Scientist: A negatively charged glutamate on one of the target's helices catches my eye, because several binder residues crowd around it. The target is a sigma factor from Nocardioides, possibly just one domain of it, and the binder is a nanobody. Here are the sequences, each numbered straight along the chain with no antibody numbering scheme.
Target: MTTTPPRPTVVPDALDDTLAHLVQRASVGDLEAFGELYDATAGPVYGLALDVLGDADLACEVVREAFAELWAYAPSWTPAHGPAAAWIVATTHRLAVAHVRTHGTAVPAGPSNAAPVLDGLDPDEQHAVRLVYFGGRTVSQVAHSTGTSDGVVAGRLGSALRAIRDAARRDDVA
Starting binder: QVQLVETGGGLVQPGGSLRLSCTASGFTISNKFMTWYRQAPGKQRELVAVIGSSGSLTNYTDSVRGRFTISRDNTKNMVYLQMNSLKPEDTAVYYCNVLWSDSWGQGTQVTVSS

Modelled complex:
């Protein structure tokens, strides 16, 4: 087995169709689709980041940043840009390389610059995002552990992800 | 020990049916996309079907669409492939795997013969 996590060199049509479908649904605010996208791709995203960085904590930060960016910019992605897998890999690689430059031999910009989007969320929103997308819990598991309903947890996730997308639009790359 | 074990293969006549099972041990499949692949002699391993972590999202390669159904039971840590209207072209070793994994089990042989 190679030291590199498996990534498709050639993505079967059914897999590519599935990933593209999930990105398109996420682009219109479908949180369940975004959760499925995370489940489908978080492993390869982490593996790529780990291969570039050699550091598990930094790789986890890249995972968080990558999925925040994928969510924020899903509305701008179309199949004309190429396969969804290619976009996900390119996003991950760019973020991992940025961490190498920050943490290699130069004075670091600081971890807060790497994930500012999450730090700006309301505490309940941040907690929900961390447990569901980064802690491996389902909406129902979070609801049970916090003594609330699936609907409340889903609402917190929706608010958090909306805030992330709005912040991305305000940051205006011009 | 992390393991995926495929069962349910066998010899069947064209038009027949088989149900393949995949049992995972040493890890939980509940947050993972699961796949069935197959490999005929002299050919590359090819995707057959994929199922999302909740079981609600499924997709298939064109050659099996409408004939095969992938399903999962997360409480039993199992994945299934119901194969109907089998054709000689479906003859292969069938493998279950986690999406993107290159660690393969022994597979289960399906032979469709007239």
């Amino acid at each position: 087995m190679t030291t590199t996590p498996p990534r498709p060199t050639v993505v079967p049509d059914a897999l590519d169709d599935t990933l593209a479908h999930l990105v398109q649904r996420a682009s219109v605010g479908d949180l369940e689709a975004f959760g499925e996208l995370y489940d489908a791709t978080a492993g390869p995203v982490y593996g790529l980041a780990l291969d570039v960085l050699g550091d598990a904590d930094l790789a986890c930060e890249v995972v968080r940043e990558a999925f925040a960016e994928l969510w924020a910019y899903a509305p701008s992605w179309t199949p004309a840009h190429g396969p969804a897998a290619a976009w996900i890999v390119a996003t991950t690689h760019r973020l991992a390389v940025a961490h190498v430059r920050t943490h290699g031999t130069a004075v670091p910009a600081g971890p807060s610059n790497a994930a500012p989007v999450l730090d700006g969320l309301d505490p309940d929103e941040q907690h929900a995002v961390r447990l569901v997308y980064f802690g491996g819990r389902t909406v129902s598991q979070v609801a049970h552990s916090t003594g609330t309903s699936d609907g409340v947890v889903a609402g917190r996730l929706g608010s958090a992800l909306r805030a992330i997308r709005d912040a991305a639009r305000r940051d205006d790359v011009a | 020990q992390v393991q995926l074990v495929e069962t349910g293969g066998g010899l069947v006549q064209p038009g027949g049916s088989l149900r393949l099972s995949c049992t995972a041990s040493g890890f939980t499949i509940s947050n993972k996309f699961m796949t069935w692949y197959r490999q005929a002699p002299g050919k590359q391993r090819e995707l057959v079907a994929v199922i999302g972590s909740s079981g609600s999202l499924t997709n298939y390669t064109d050659s099996v669409r409408g004939r095969f159904t992938i399903s999962r039971d997360n409480t039993k840590n199992m994945v299934y492939l119901q194969m109907n209207s089998l054709k000689p072209e479906d003859t292969a070793v069938y493998y279950c795997n986690v999406l993107w994994s290159d660690s393969w089990g022994q597979g289960t042989q399906v032979t469709v013969s007239s």

Colleague: That glutamate is E36. In the starting design, the binder's S53 and S54 hydrogen-bond to it from CDR2, and F33 in CDR1 packs on it and on the target's D39 and A40. In CDR3, L99 and W100 cover the target's L15, and W100 also hydrogen-bonds to the backbone of A40. Everything here, structures and outcomes alike, is computed rather than measured, so whether any design really binds is unknown.

Scientist: The first round combines F33I, S53N, L57V and D102T. How should that variant be ranked against the running best, which is still the start?

Colleague: Far below it, by prediction. The model finds no placement it trusts, so there are no new contacts to read. Before the change, F33 packs on the target's E36, D39 and A40, S53 hydrogen-bonds to E36 and D39, and L57 packs on T18 and L22, while D102 has no steady contact. With four mutations together, none can be singled out. The start stays the running best.

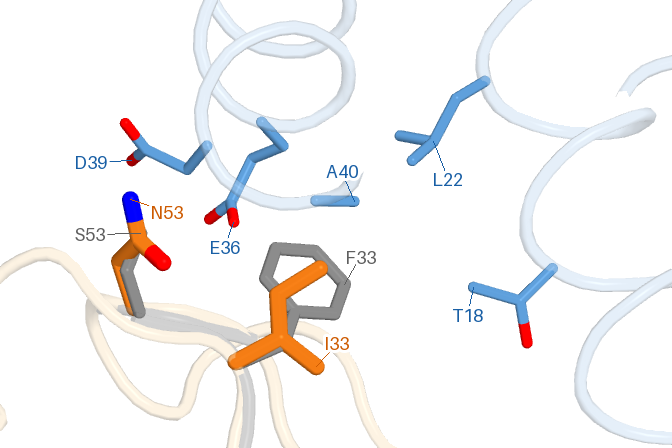
F33I and S53N laid onto the earlier design's pose, with old side chains gray, new ones orange and target residues including E36, D39 and A40 blue. In every panel, a dashed line is a polar contact in that particular model; a bond that most other predictions lack is treated as absent in the text.

Scientist: Thinking about F33L alone. Worth it?

Colleague: Probably not; binding is predicted to fall a long way. The pose is lost again, and this time a single mutation is responsible. Leucine is greasy like phenylalanine but has no aromatic ring, so my inference is that the ring matters against E36, D39 and A40. The start remains the running best.

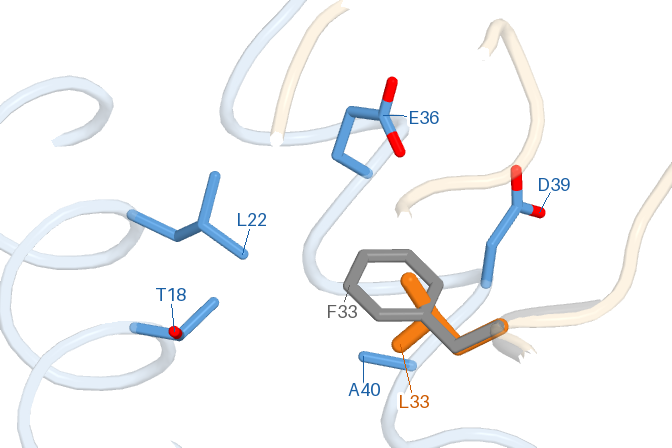
F33L laid onto the earlier design's pose, beside the target's L22, E36, D39 and A40.

Scientist: Now F33N, L57N, L99G and W100R together. Does that make the binder stick better?

Colleague: No, the prediction is much worse binding, with no pose to trust. The round removes the F33 ring, L57's packing on the target's T18 and L22, L99's packing on L15 and A40, and W100's packing on L15 and P44. Swapping that much greasy surface for polar, charged or missing side chains plausibly hurts, but the round can't say which swap matters most. The start is kept.

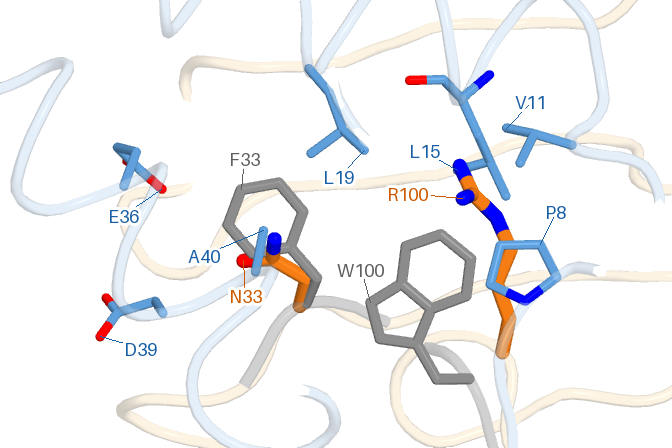
W100R and F33N laid onto the earlier design's pose, near the target's V11, L15, E36 and D39.

Scientist: Does L57T, on its own, tend to improve or spoil binding?

Colleague: It tends to improve it, by prediction, and it becomes the running best. L57 in CDR2 packs on the target's T18 and L22. T57 gives that up and hydrogen-bonds to E36 instead, and the backbone of neighboring S54 gains a hydrogen bond to E36 too. The likely reason is that a small polar side chain suits a charged glutamate better than a greasy one does.

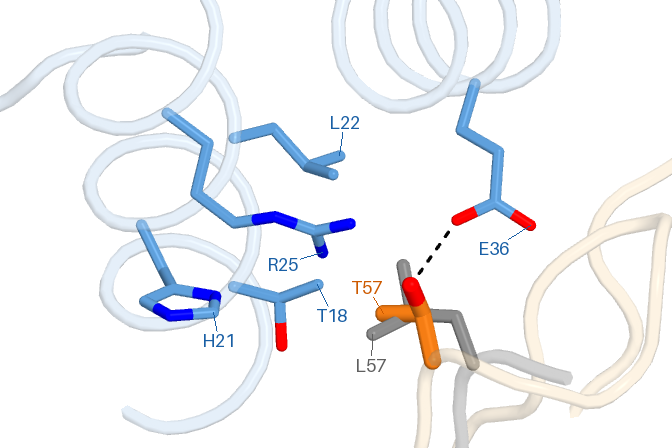
L57T in CDR2, with the target's T18, L22 and E36 drawn.

Scientist: With T57 carried forward, how should W100T be ranked against the running best?

Colleague: Far below it, the model expects, with no confident placement. W100 in CDR3 packs on the target's V11, L15 and P44 and hydrogen-bonds to the backbone of A40. Threonine is much smaller, and I infer it can't cover that greasy patch. The L57T design stays in front.

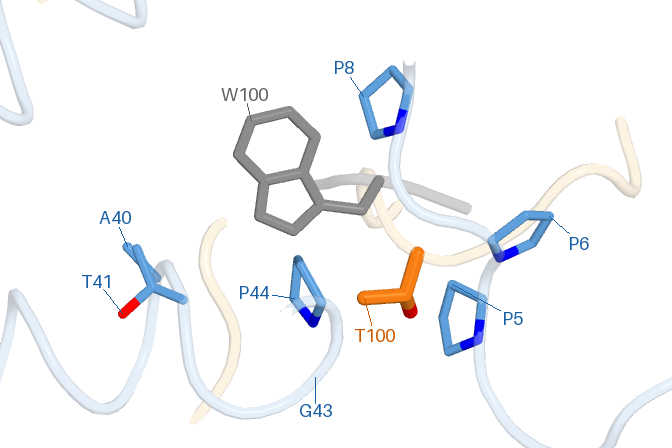
W100T laid onto the earlier design's pose, near the target's A40, T41 and P44.

Scientist: Thinking about L99I for the binder. Worth it?

Colleague: Probably, yes; a gain in binding is predicted, and I99 is carried forward. The contacts only partly explain it. L99 packs on the target's L15 and A40, whereas I99 keeps only L15. Meanwhile the neighboring W100 picks up packing on L19, which may be what compensates.

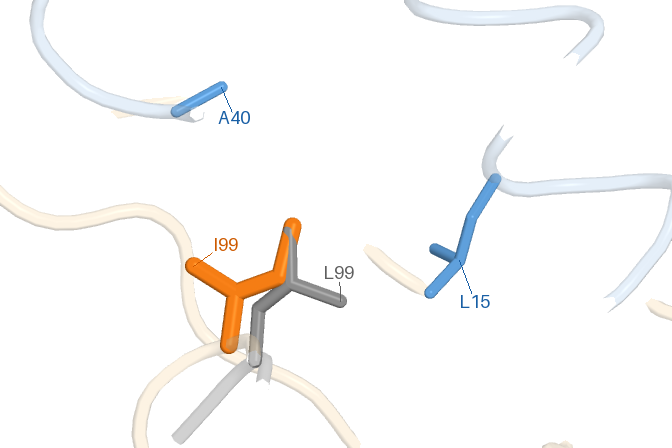
L99I in CDR3, with the target's L15 and A40 drawn.

Scientist: Next is a group: N31K, V50I, S54T and S56K. Does it make the binder stick better?

Colleague: Yes, improved binding is predicted, and all four mutations join the running best. In CDR1, N31 touches the target's G136, hydrogen-bonding to its backbone; K31 forms a salt bridge with D39 instead. In CDR2, S56 makes only passing contact with E32 and E36, while K56 forms a salt bridge with E32. I50 still packs on L15, and T54 keeps both of S54's hydrogen bonds to E36. Positive lysines facing acidic residues are the likeliest reason, though the four were never separated.

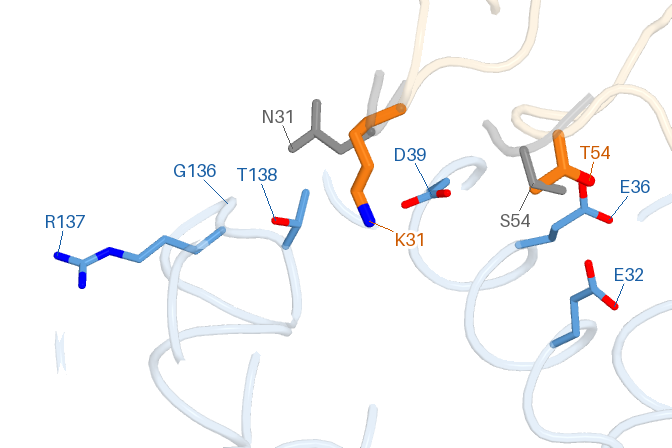
N31K and S54T, with the target's E32, E36, D39 and G136 drawn.

Scientist: On that background, does W100M improve or spoil binding?

Colleague: It tends to spoil it, and the predicted drop is large. Here there is a pose to read. M100 still packs on the target's L15 and P44, but it loses V11, L19 and the hydrogen bond to the backbone of A40. I99 gains packing on A40, which doesn't make up for it. Methionine is greasy but has no aromatic ring and no side-chain N–H, so I infer that grease alone isn't enough here. W100 stays.

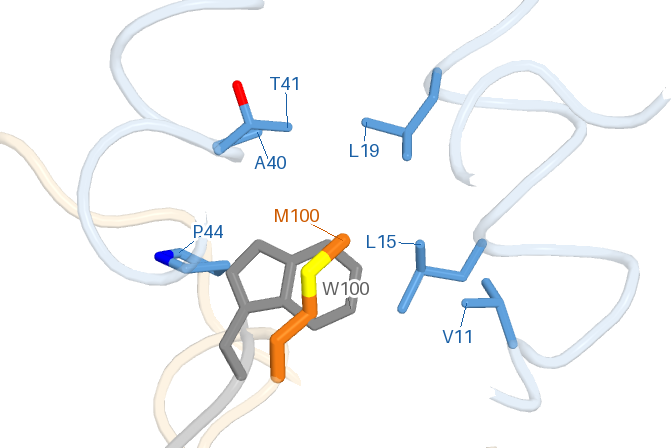
W100M in CDR3, with the target's V11, L15, L19, A40 and P44 drawn.

Scientist: How should F33Y, I50L, S53Y and I99R together be ranked against the running best?

Colleague: Far below, by prediction, and without a trustworthy pose. Before the change, F33 packs on the target's L22, E36, D39 and A40, I50 and I99 pack on L15, and S53 hydrogen-bonds to E36 and D39. Putting a charged arginine where I99 meets greasy L15 looks unfavorable, but that is a suspicion, since the four came together. The running best is unchanged.

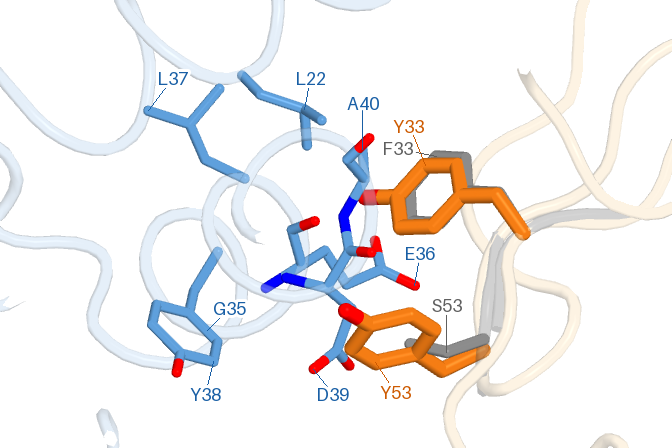
F33Y and S53Y laid onto the earlier design's pose, near the target's L22, E36, D39 and A40.

Scientist: Thinking about K31L, F33Y, G52N and N59K in one go. Worth it?

Colleague: Probably not; binding is predicted to fall sharply, again with no confident pose. K31L removes the positive charge that pairs with the target's D39. N59 hydrogen-bonds to the backbone of A14 and to T18, and that arrangement is disturbed as well. F33Y appears in a losing mix for the second time, but never alone, so tyrosine's own effect stays open. Nothing is carried forward.

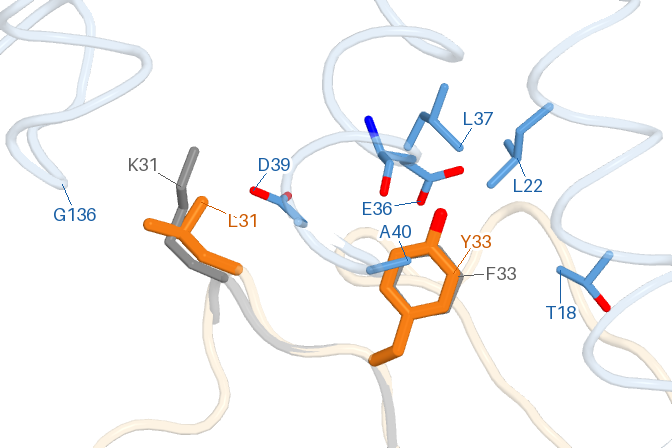
F33Y and K31L laid onto the earlier design's pose, near the target's L22, E36, D39 and G136.

Scientist: Does F33T, by itself, make the binder stick better?

Colleague: No, much worse binding is predicted. T33 packs only on the target's A40, losing L22, E36 and D39. T54 gains packing on E36 and T57 on L22, but that doesn't rescue it. Threonine is simply too small to replace the phenylalanine ring, I'd infer, so F33 stays.

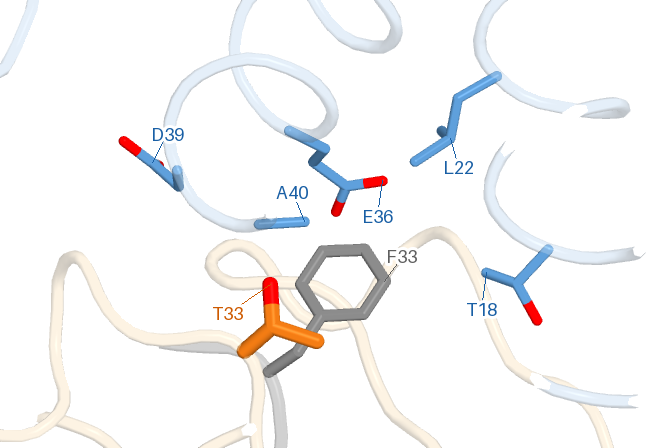
F33T in CDR1, with the target's L22, E36, D39 and A40 drawn.

Scientist: Does G52V tend to improve or spoil binding?

Colleague: It tends to spoil it, with a large predicted loss. G52 in CDR2 scarcely contacts the target's E36. V52 packs on E36, and T54 gains packing on E32 and E36, yet the neighbors pay: F33 loses D39, T57 loses its hydrogen bond to E36, and N59 loses the one to T18. Glycine has no side chain, so the added bulk probably pushes the others out of place. G52 is kept.

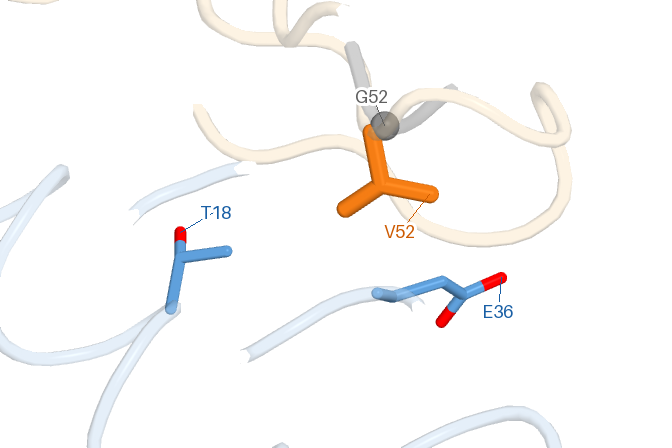
G52V in CDR2, with the target's T18 and E36 drawn.

Scientist: How should I99V be ranked against the running best?

Colleague: Level with it, as far as the model can tell. V99 packs on the target's L15 just as I99 does. Both are greasy and branched, differing little in size, which fits the lack of change. With no gain predicted, I99 stays.

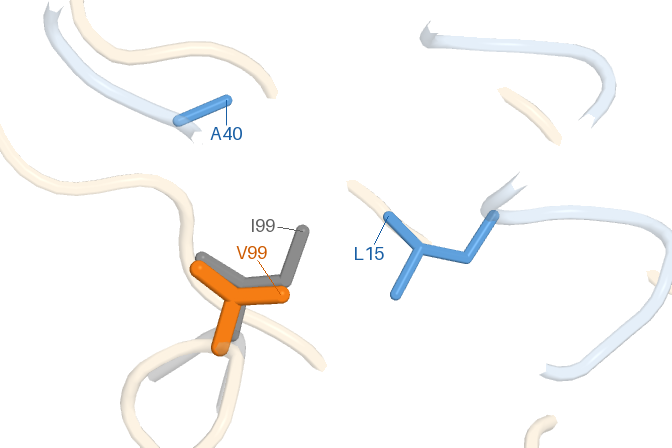
I99V in CDR3, with the target's L15 and A40 drawn.

Scientist: Thinking about K31N, F33W, K56R and W100L together. Worth it?

Colleague: Probably not; a steep fall in binding is predicted, with no reliable pose. K31N gives up the charge facing the target's D39, while K56R keeps a positive charge near E32. W100L removes the tryptophan, and both single replacements at that position, threonine and methionine, also did badly. That makes W100L a suspect, not a proven cause. The running best holds.

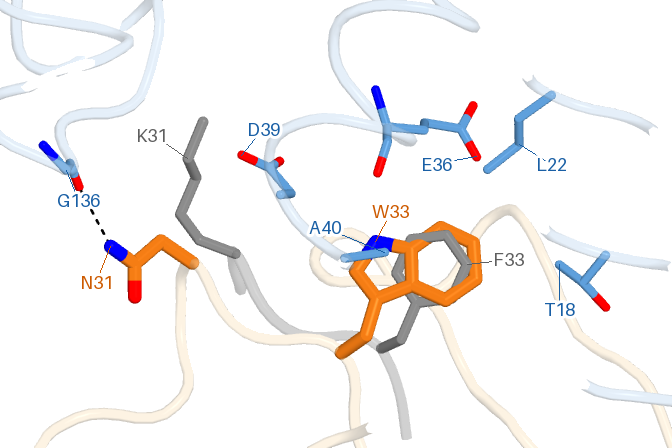
F33W and K31N laid onto the earlier design's pose, near the target's L22, E36, D39 and G136.

Scientist: Does T54N make the binder stick better?

Colleague: No, predicted binding stays roughly where it was. N54 keeps the backbone and side-chain hydrogen bonds to the target's E36 and adds some packing on it. Both side chains are small and polar, so either seems to serve. T54 stays.

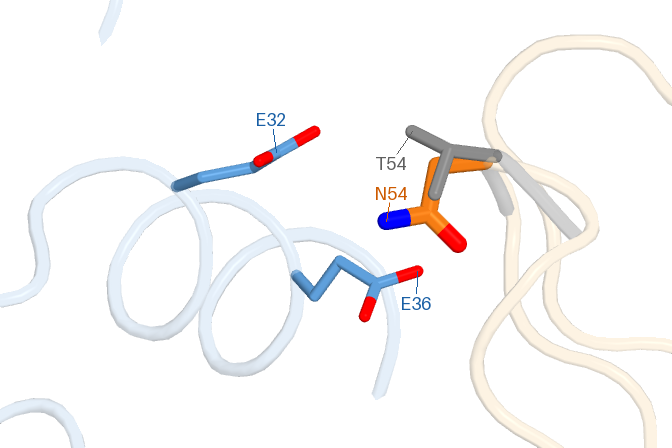
T54N in CDR2, with the target's E32 and E36 drawn.

Scientist: So which design ends up on top?

Colleague: The one carrying N31K, V50I, S54T, S56K, L57T and L99I, predicted to be far better than the start, with a confident modelled interface.
Final binder: QVQLVETGGGLVQPGGSLRLSCTASGFTISKKFMTWYRQAPGKQRELVAIIGSTGKTTNYTDSVRGRFTISRDNTKNMVYLQMNSLKPEDTAVYYCNVIWSDSWGQGTQVTVSS

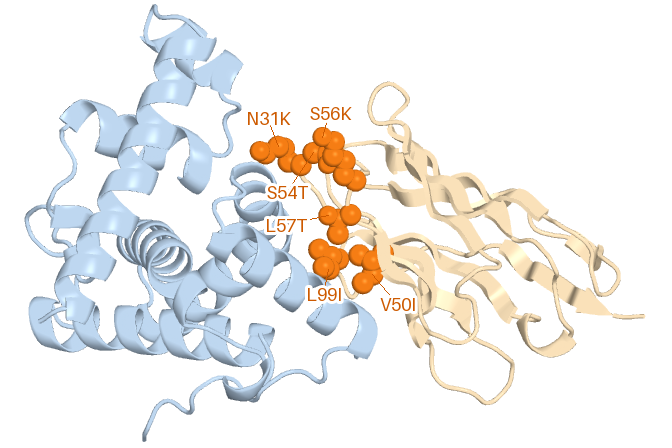
The whole final complex, target pale blue and binder pale orange, with the side chains that differ from the start as orange spheres.

Scientist: What does this target want from a binder, then?

Colleague: The predictions favor two aromatic anchors. Keep phenylalanine at 33, against the target's L22, E36, D39 and A40: leucine and threonine each fail alone, while tyrosine and tryptophan were tried only in mixtures. Keep tryptophan at 100, over V11, L15, L19 and P44, where threonine and methionine each fail alone.

Around E36, they favor small polar side chains: threonine beats leucine at 57, and threonine and asparagine are level at 54. Serine at 53 also bonds there, though its replacements came only in mixtures. Leave glycine at 52, since valine there costs neighboring contacts.

Against L15, use a modest greasy side chain at 99, where isoleucine beats leucine and matches valine. Isoleucine at 50 touches L15 too, but its own contribution is unknown. Lysines at 31 and 56 suit the acidic D39 and E32, with the caution that they arrived together alongside two other changes. Asparagine at 59, bonded to A14's backbone and T18, is best left alone until it is tested singly.

Above all, avoid shrinking either aromatic anchor or adding bulk at 52.